# Fitting an antibody to the toxin RelE

The starting design is an antibody Fv, a pair of heavy and light variable domains, sitting across a loop and neighbouring strands of its target. That target is the addiction module toxin RelE from Bacteria candidate phyla. Nothing here was measured: every structure and every effect on binding is a prediction.

Target sequence: MNLSYKPQVIKQLKKLPLSEKKKVIRKLELLANDPLTGKQLKGELAGFRSLRVWPYRIIYEISKDEITVYSIAHRQGVYK

Starting design: VH: EVQLQQSGAELVKPGASVKLSCTASGFSIENRAIHWVKQRPEQGLEWIGRIGLALDSLRYDPKFQGKATITADTSSNSAYLQVSSLTSEDTAVYYCARFISEDDPASYWGQGTSVTVSS VL: DIQMTQTTSSLSASLGDRVTISCRASQDIDDALNWYQQKPDGTVKLLIYYASNLQSGVPSRFSGSGSGTDYSLTISNLEQEDVATYFCQQAKSKILTFGGGTKLEIK

Here is the predicted structure of the unmutated complex.
């Protein structure tokens, strides 16, 4: 399944140390092959999914034949 | 203390537009989504949509697409709801709210803004 | 679109009673169900989140139960301050929906 990225995600990836970026990129490749692997979110973020790649999480959405990645952020800093 | 303070009551004519405000204190709207909810007289609650700046997400119930426009202004820490092409069906109390999230189960509602559409 | 149904639109009970308000979803919402109280003055607050969790500051006489498509709010030892309209709300899908509400009065 194809991945697309919100512009902020590109910025977030560029800020990551190389070792962390490699972990995240590998997780994104796995996500493309198994779109339902992330936890389904409830409440304010209903309709989104969260996939962990410690200490970060990937927030994404599935629509038609596309996965849209909305955020890749340090777990402690998300929504602070 | 978290609060959502809404603008005052509106009496407007059919065909006009109205823009309602919701000002947050105790948190930044950059970090949490603001939802809008409509309640017609003697009726239930209807979710209109939300604006989430953290995820760059804006969503509407399809029923309100084209009728409602939700915006935000970080410098005033405020969200706005514009309702266009007003008819009697738009006479309602409009609430803004912060709903629960995975990390924070607290929810906060504004006091509501009454909009009366009258010829 | 997930439809939320509260079959009972109004309910009359006595002080001290135990009342149960029902809510049904048109499909499985996996406990993504909240209960709100709207006082007569229009004030809205969250009582129960994710089907059964009591919000901080809400009296323990309120409780939530259910799963799948069928959910309930129970109020024990009914008090005058409980006069309100109670709404369920699903937070499973992208489009949030409320039940029609159940108005509670004290006779």
């Amino acid at each position: 399944m194809n991945l697309s990225y919100k512009p902020q995600v590109i910025k977030q990836l560029k800020k990551l140390p190389l070792s962390e970026k490699k972990k995240v990129i590998r997780k994104l490749e796995l996500l493309a092959n198994d779109p339902l692997t992330g936890k389904q979110l409830k409440g304010e973020l209903a309709g989104f999914r969260s996939l962990r790649v410690w200490p970060y999480r990937i927030i994404y959405e599935i629509s038609k034949d596309e996965i849209t990645v909305y955020s890749i952020a340090h777990r402690q800093g998300v929504y602070k | 203390e978290v609060q959502l303070q809404q603008s005052g009551a509106e009496l407007v004519k059919p065909g006009a537009s109205v823009k309602l405000s919701c000002t947050a204190s105790g948190f930044s709207i950059e970090n949490r989504a603001i939802h809008w909810v409509k309640q017609r007289p003697e009726q239930g609650l209807e979710w209109i949509g939300r604006i989430g700046l953290a995820l760059d997400s804006l969503r509407y119930d399809p029923k309100f697409q084209g009728k409602a426009t939700i915006t935000a202004d970080t410098s005033s820490n405020s969200a706005y709801l514009q309702v266009s092409s007003l008819t009697s069906e738009d006479t309602a109390v409009y609430y803004c709210a912060r709903f629960i999230s995975e990390d924070d189960p607290a929810s906060y509602w504004g006091q509501g803004t009454s909009v009366t559409v009258s010829s | 679109d997930i439809q939320m149904t509260q079959t009972t639109s109004s309910l009359s009970a006595s002080l001290g009673d135990r009342v149960t308000i029902s809510c049904r979803a048109s499909q499985d919402i996996d406990d993504a169900l909240n209960w709100y109280q709207q006082k007569p003055d229009g004030t809205v607050k969250l009582l129960i989140y994710y089907a059964s969790n009591l919000q901080s500051g809400v009296p323990s006489r309120f409780s939530g139960s259910g799963s799948g498509t069928d959910y309930s709010l129970t109020i024990s030892n009914l008090e005058q301050e409980d006069v309100a309209t109670y709404f369920c709300q699903q937070a499973k899908s992208k489009i949030l929906t409320f039940g029609g509400g159940t108005k509670l009065e004290i006779k």

Numbering runs sequentially along each chain. Antibody residues are marked heavy or light.

Heavy R32, A33 and I100 converge on target E44, while the light chain covers target K42 and G43. Nearby, heavy L55 rests in a hydrophobic patch formed by target L45, F48, I59 and Y70. Each variant is built from, and compared with, the best design so far: the incumbent.

## Heavy CDR2 and the hydrophobic patch

Problem: Heavy S57 lies against target Y70. Say we introduce S57L. Gain, loss, or no real change in binding?

Solution: A predicted loss. The variant cannot be placed reliably on the target, so contacts offer no explanation.

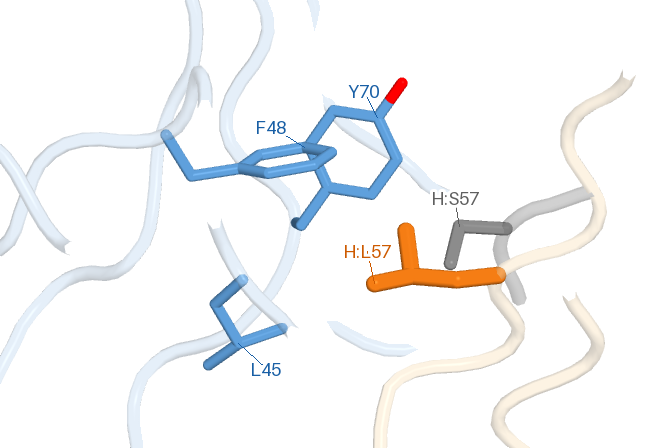
Heavy S57L near target L45, F48 and Y70, with the old side chain gray, the new one orange and the target blue. Each close-up shows one of several predicted models, with close polar atoms joined by dashes; some don't hold up in repeat predictions, and the text doesn't count them.

Problem: Heavy R59 forms a salt bridge with target E61. What happens to binding with R59V?

Solution: Predicted binding stays put. Valine makes no lasting contact, suggesting the bridge adds little, perhaps because water competes for both charges.

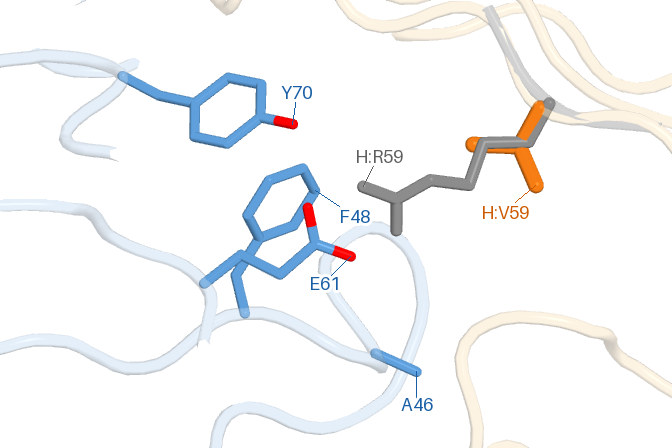
Heavy R59V with target A46, F48, E61 and Y70.

Problem: Heavy G52 has no consistent contact with the target. Any benefit from G52F?

Solution: Yes, a large predicted benefit, and this variant becomes the incumbent. The ring settles against target E44 and L45, probably filling space that glycine leaves empty. Neighbours adjust too: heavy D56 gains a salt bridge and backbone hydrogen bond to target K6, while heavy A54 releases target Q8 and heavy L55 leaves target I59.

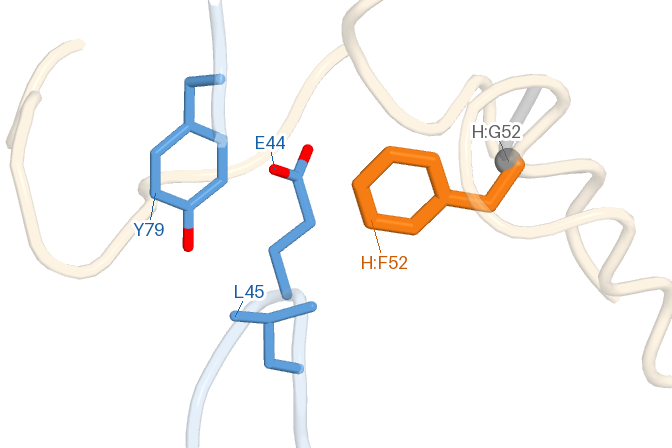
Heavy G52F with target E44, L45 and Y79.

## Around target E44

Problem: Heavy R50 grazes target E44 and F48. Will R50Q let the antibody engage more strongly?

Solution: No, about as strongly in the prediction. Glutamine only brushes target E44, so neither side chain seems to contribute much.

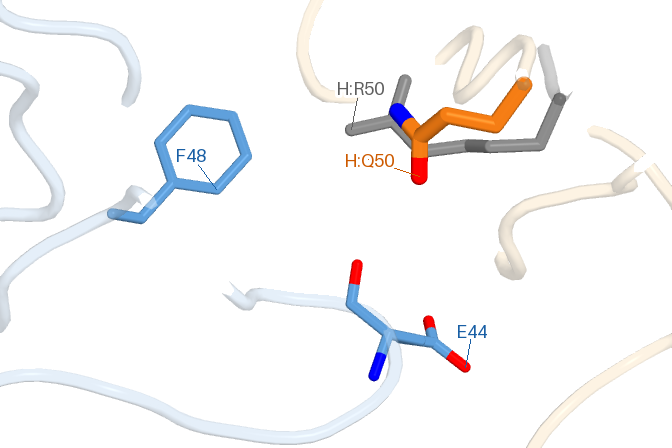
Heavy R50Q with target E44 and F48.

Problem: Heavy F99 makes only glancing contact with target E44. Which binds more tightly, the F99K variant or the incumbent?

Solution: The incumbent, by a wide predicted margin. No dependable binding arrangement emerges. Lysine might seem a natural partner for glutamate, but the ring may support the antibody's own loops in a way a flexible, charged chain cannot.

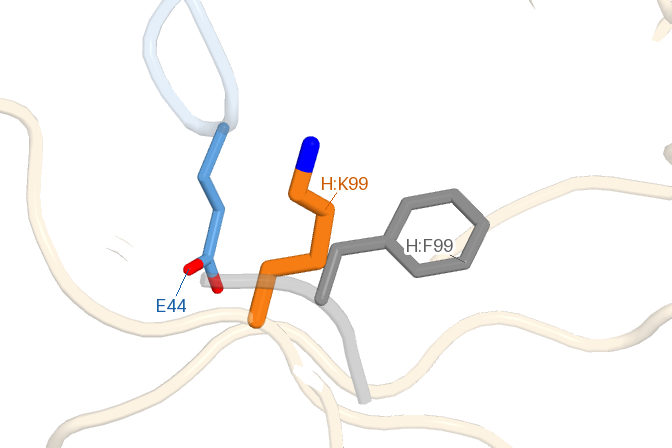
Heavy F99K with target E44.

Problem: Heavy A33 nestles against target E44 and hydrogen bonds to it through the backbone. Does A33Y sacrifice binding strength?

Solution: Yes, predicted strength falls sharply. The variant's placement is uncertain, but tyrosine is plausibly too big for a spot where the backbone approaches so closely.

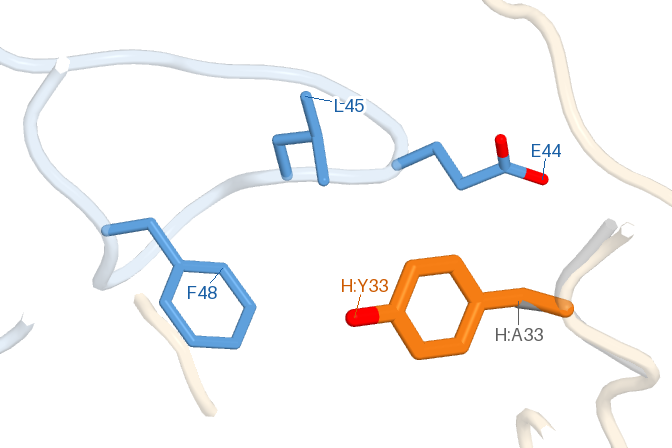
Heavy A33Y laid onto the earlier design's pose, with target E44, L45 and F48.

## The CDR3 loops and their neighbours

Problem: Light K92 skims target Q40, L41, A46 and G47. Say we introduce K92L. Gain, loss, or no real change?

Solution: A predicted gain, carried forward alongside heavy G52F. Leucine leans on target Q40, and its backbone hydrogen bonds with that of target G47. An uncharged side chain may let the loops settle closer together.

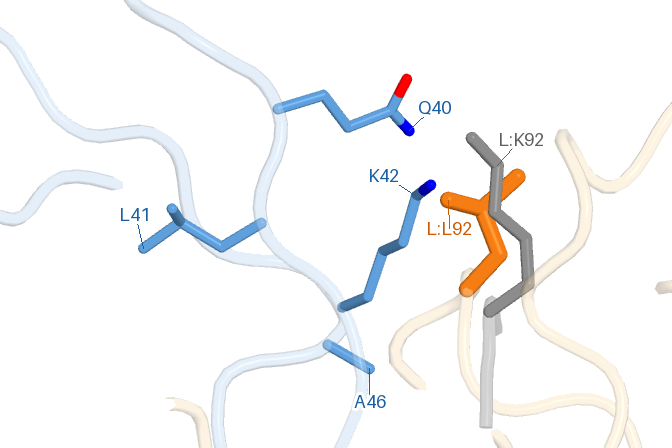
Light K92L with target Q40, L41, K42 and A46.

Problem: Heavy N31 now just reaches target E44, heavy R50 brushes target F48, and heavy I100 bonds backbone to backbone with target E44. What happens with heavy N31R+R50L+I100L?

Solution: Predicted binding decreases. Heavy R31 meets target Y79, heavy L50 loses touch, and heavy L100 keeps the backbone bond. These contacts do not explain the decline, and no single mutation can be blamed.

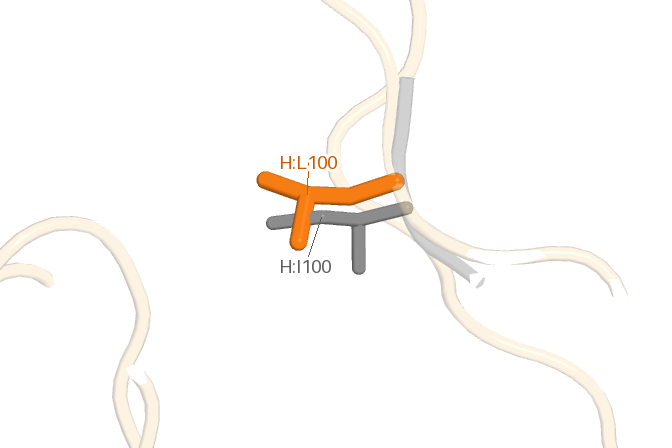
Close-up of heavy I100L.

Problem: Light S93 sits at the fringe of target A46 and G47. Any benefit from S93G?

Solution: No predicted benefit, no harm, so serine stays. Glycine remains at the fringe, while light K94 gains contact with target E61 and hydrogen bonds to target S63 and the I62 backbone. Extra contacts need not raise predicted affinity.

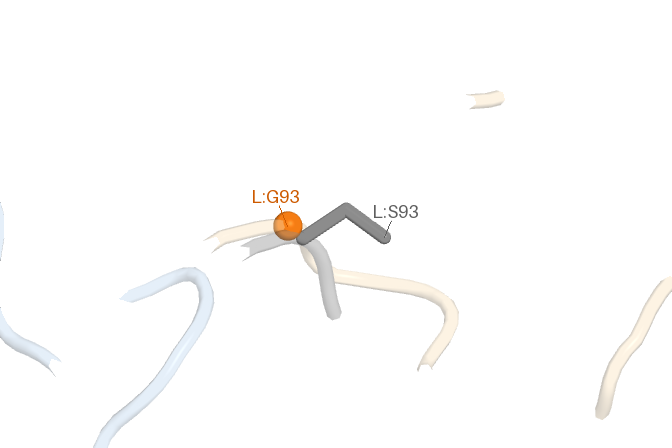
Close-up of light S93G.

Problem: Heavy D103, paired with target R57 at the start, has no stable partner in the incumbent. Will D103T strengthen engagement?

Solution: No, computed binding is about as strong. Threonine finds no partner either, so this charge appears dispensable.

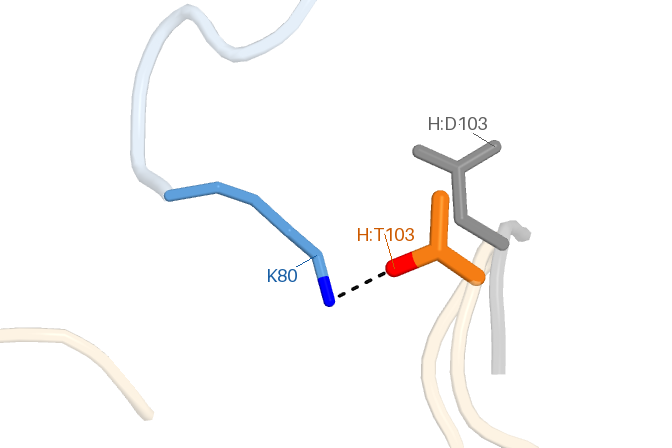
Heavy D103T with target K80.

Problem: Light Y50 rests against target K42 and light L92 against target Q40. Light A91 and L92 also bond backbone to backbone with target G43 and G47, respectively. Which binds more tightly, light Y50V+A91I+L92I or the incumbent?

Solution: Neither; their predictions look equivalent. The backbone bonds survive, light I91 presses against target G43, and light I92 spans target Q40 and K42. Light V50 falls out of contact, so gains and losses may cancel.

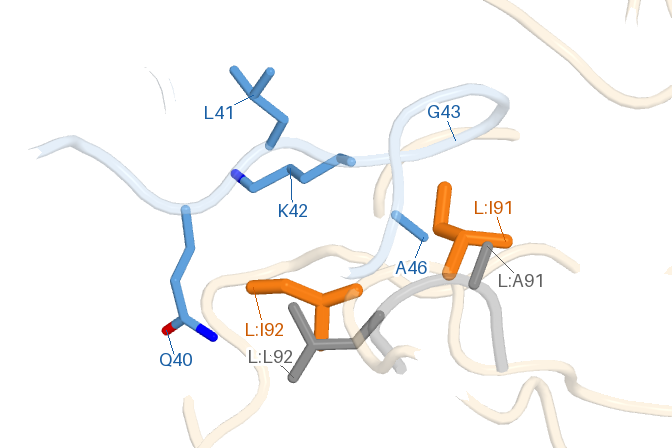
Light A91I+L92I with target Q40, L41, K42, G43 and A46.

Problem: Heavy S101 lies against target E44. Does S101K sacrifice binding strength?

Solution: No, predicted strength is preserved. Lysine keeps that contact, and both it and heavy F52 reach target Y79. Meanwhile, heavy E102 loses a salt bridge with target R57, possibly offsetting the added packing.

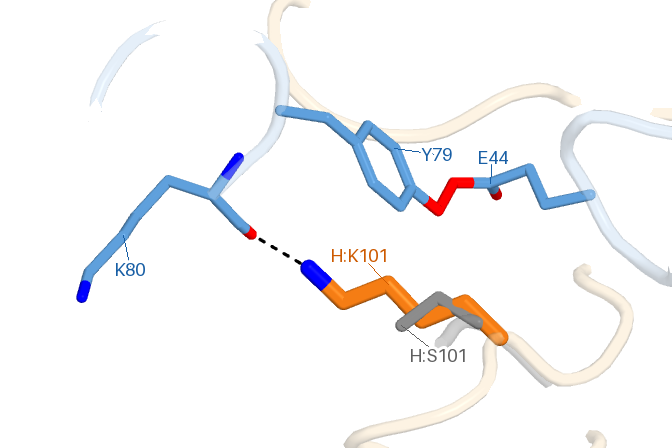
Heavy S101K with target E44, Y79 and K80.

Problem: Heavy N31 grazes target E44, light Y50 covers target K42, and light A91 bonds to the backbone of target G43. Say we introduce heavy N31R + light Y50Q + light A91W. Gain, loss, or no real change?

Solution: A large predicted loss. Heavy R31 meets target K80, light Q50 loses contact, and light W91 keeps its backbone bond while pressing on target K42 and G43. Tryptophan may crowd the loop, but its effect cannot be separated from the other mutations.

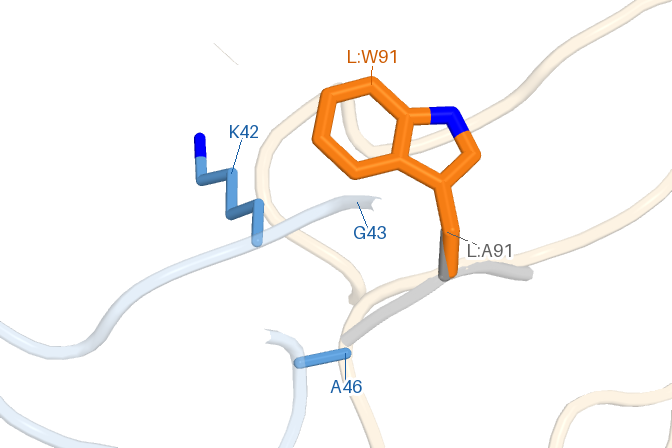
Light A91W with target K42, G43 and A46.

Problem: Light D31 has no regular target partner, light A91 bonds to the backbone of target G43, and light S93 skims target A46 and G47. What happens with light D31N+A91L+S93G?

Solution: Predicted binding increases, and all three mutations join the incumbent. Light L91 keeps the backbone bond and adds packing against target G43, while light N31 stays unengaged and light G93 marginal. Light K94 gains contacts with target G47, E61 and the I62 backbone. A snugger loop is a plausible cause, though no mutation earns sole credit, and S93G alone makes little difference.

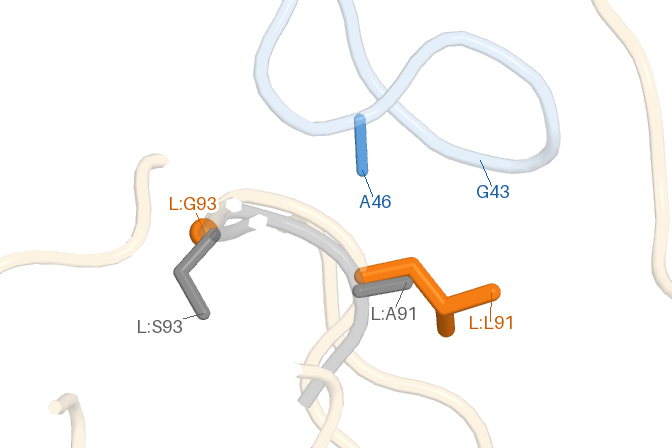
Light A91L+S93G with target G43 and A46.

## The heavy chain's rim

Problem: Heavy E30 makes no lasting target contact. Any benefit from E30S?

Solution: Neither benefit nor harm is predicted. Serine is equally unengaged, probably too distant to matter.

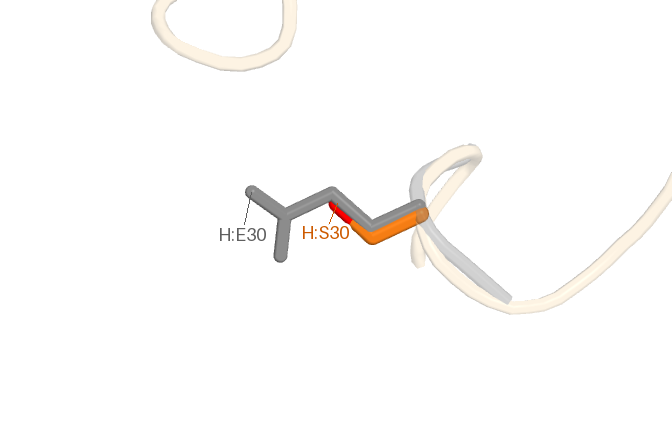
Close-up of heavy E30S.

Problem: Heavy A54 faintly contacts target Q8. Will A54P let the antibody engage more strongly?

Solution: No, modelled strength is similar. Proline gives up that faint contact, and the loop apparently tolerates its rigidity.

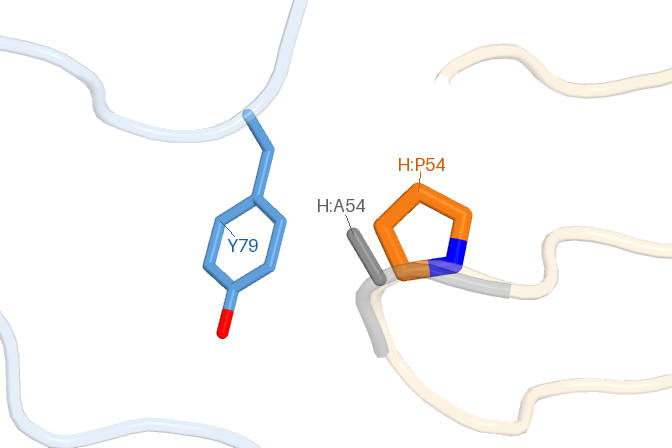
Heavy A54P with target Y79.

Problem: Heavy A106 has no stable hold on the target. Which binds more tightly, A106N or the incumbent?

Solution: Neither, as predicted. Asparagine finds no target partner, and heavy R32 loses packing against target E44 at little apparent cost.

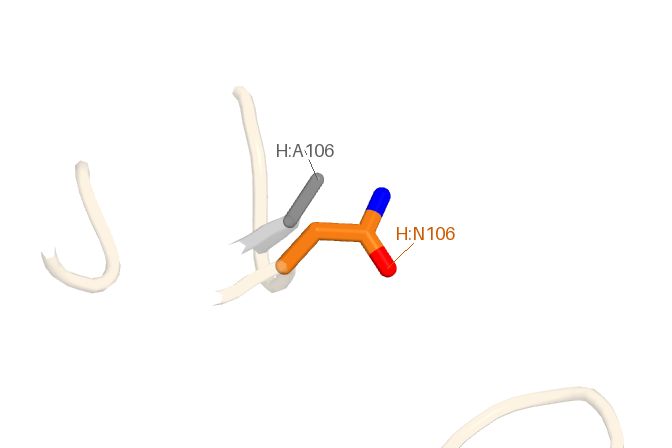
Close-up of heavy A106N.

Problem: Heavy D103 still lacks a consistent target contact. Does D103T sacrifice strength in the present incumbent?

Solution: No, predicted strength is again preserved. Threonine remains unengaged, and the incumbent stands.

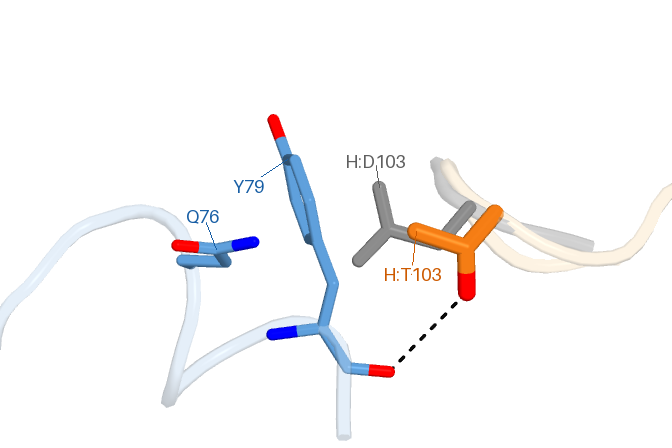
Heavy D103T with target Q76 and Y79.

## The whole interface

The best design carries heavy G52F and light D31N+A91L+K92L+S93G. It is predicted to bind far better than the start, and its interface is modelled with confidence.

Final design: VH: EVQLQQSGAELVKPGASVKLSCTASGFSIENRAIHWVKQRPEQGLEWIGRIFLALDSLRYDPKFQGKATITADTSSNSAYLQVSSLTSEDTAVYYCARFISEDDPASYWGQGTSVTVSS VL: DIQMTQTTSSLSASLGDRVTISCRASQDIDNALNWYQQKPDGTVKLLIYYASNLQSGVPSRFSGSGSGTDYSLTISNLEQEDVATYFCQQLLGKILTFGGGTKLEIK

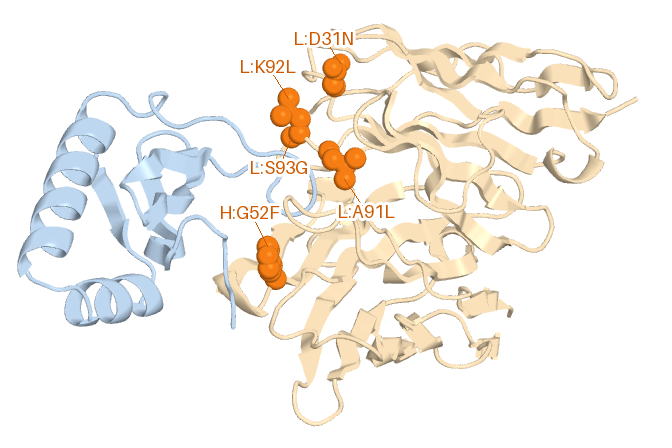
The final complex, with the target pale blue, the antibody pale orange and side chains that differ from the start as orange spheres.

The predictions favor a binder that grips the target's Q40 to G47 loop with backbone hydrogen bonds and close packing. Around target E44, that means keeping heavy R32 for its salt bridge, a small residue at heavy 33, phenylalanine at heavy 99 and the backbone bond from heavy 100. An aromatic ring at heavy 52, against target E44 and L45, gives the clearest single gain.

On the light chain, they favor medium aliphatic side chains at 91 and 92, whose backbones pair with target G43 and G47. Light D30, A32 and Y50 surround target K42, and hydrophobic heavy L55 covers target F48 and Y70. Opposite charges pair along the flanks: heavy D56 with target K6, heavy E102 with target R57, and light K94 with target E61. None of these three is tested directly, and the heavy R59 bridge appears expendable in the starting design.

The predictions argue against bulk at heavy 33, lysine at heavy 99 and leucine at heavy 57. Tryptophan at light 91 and arginine at heavy 31 are also suspect, though seen only in combinations. Expect little from changing rim residues that never get a hold on the target.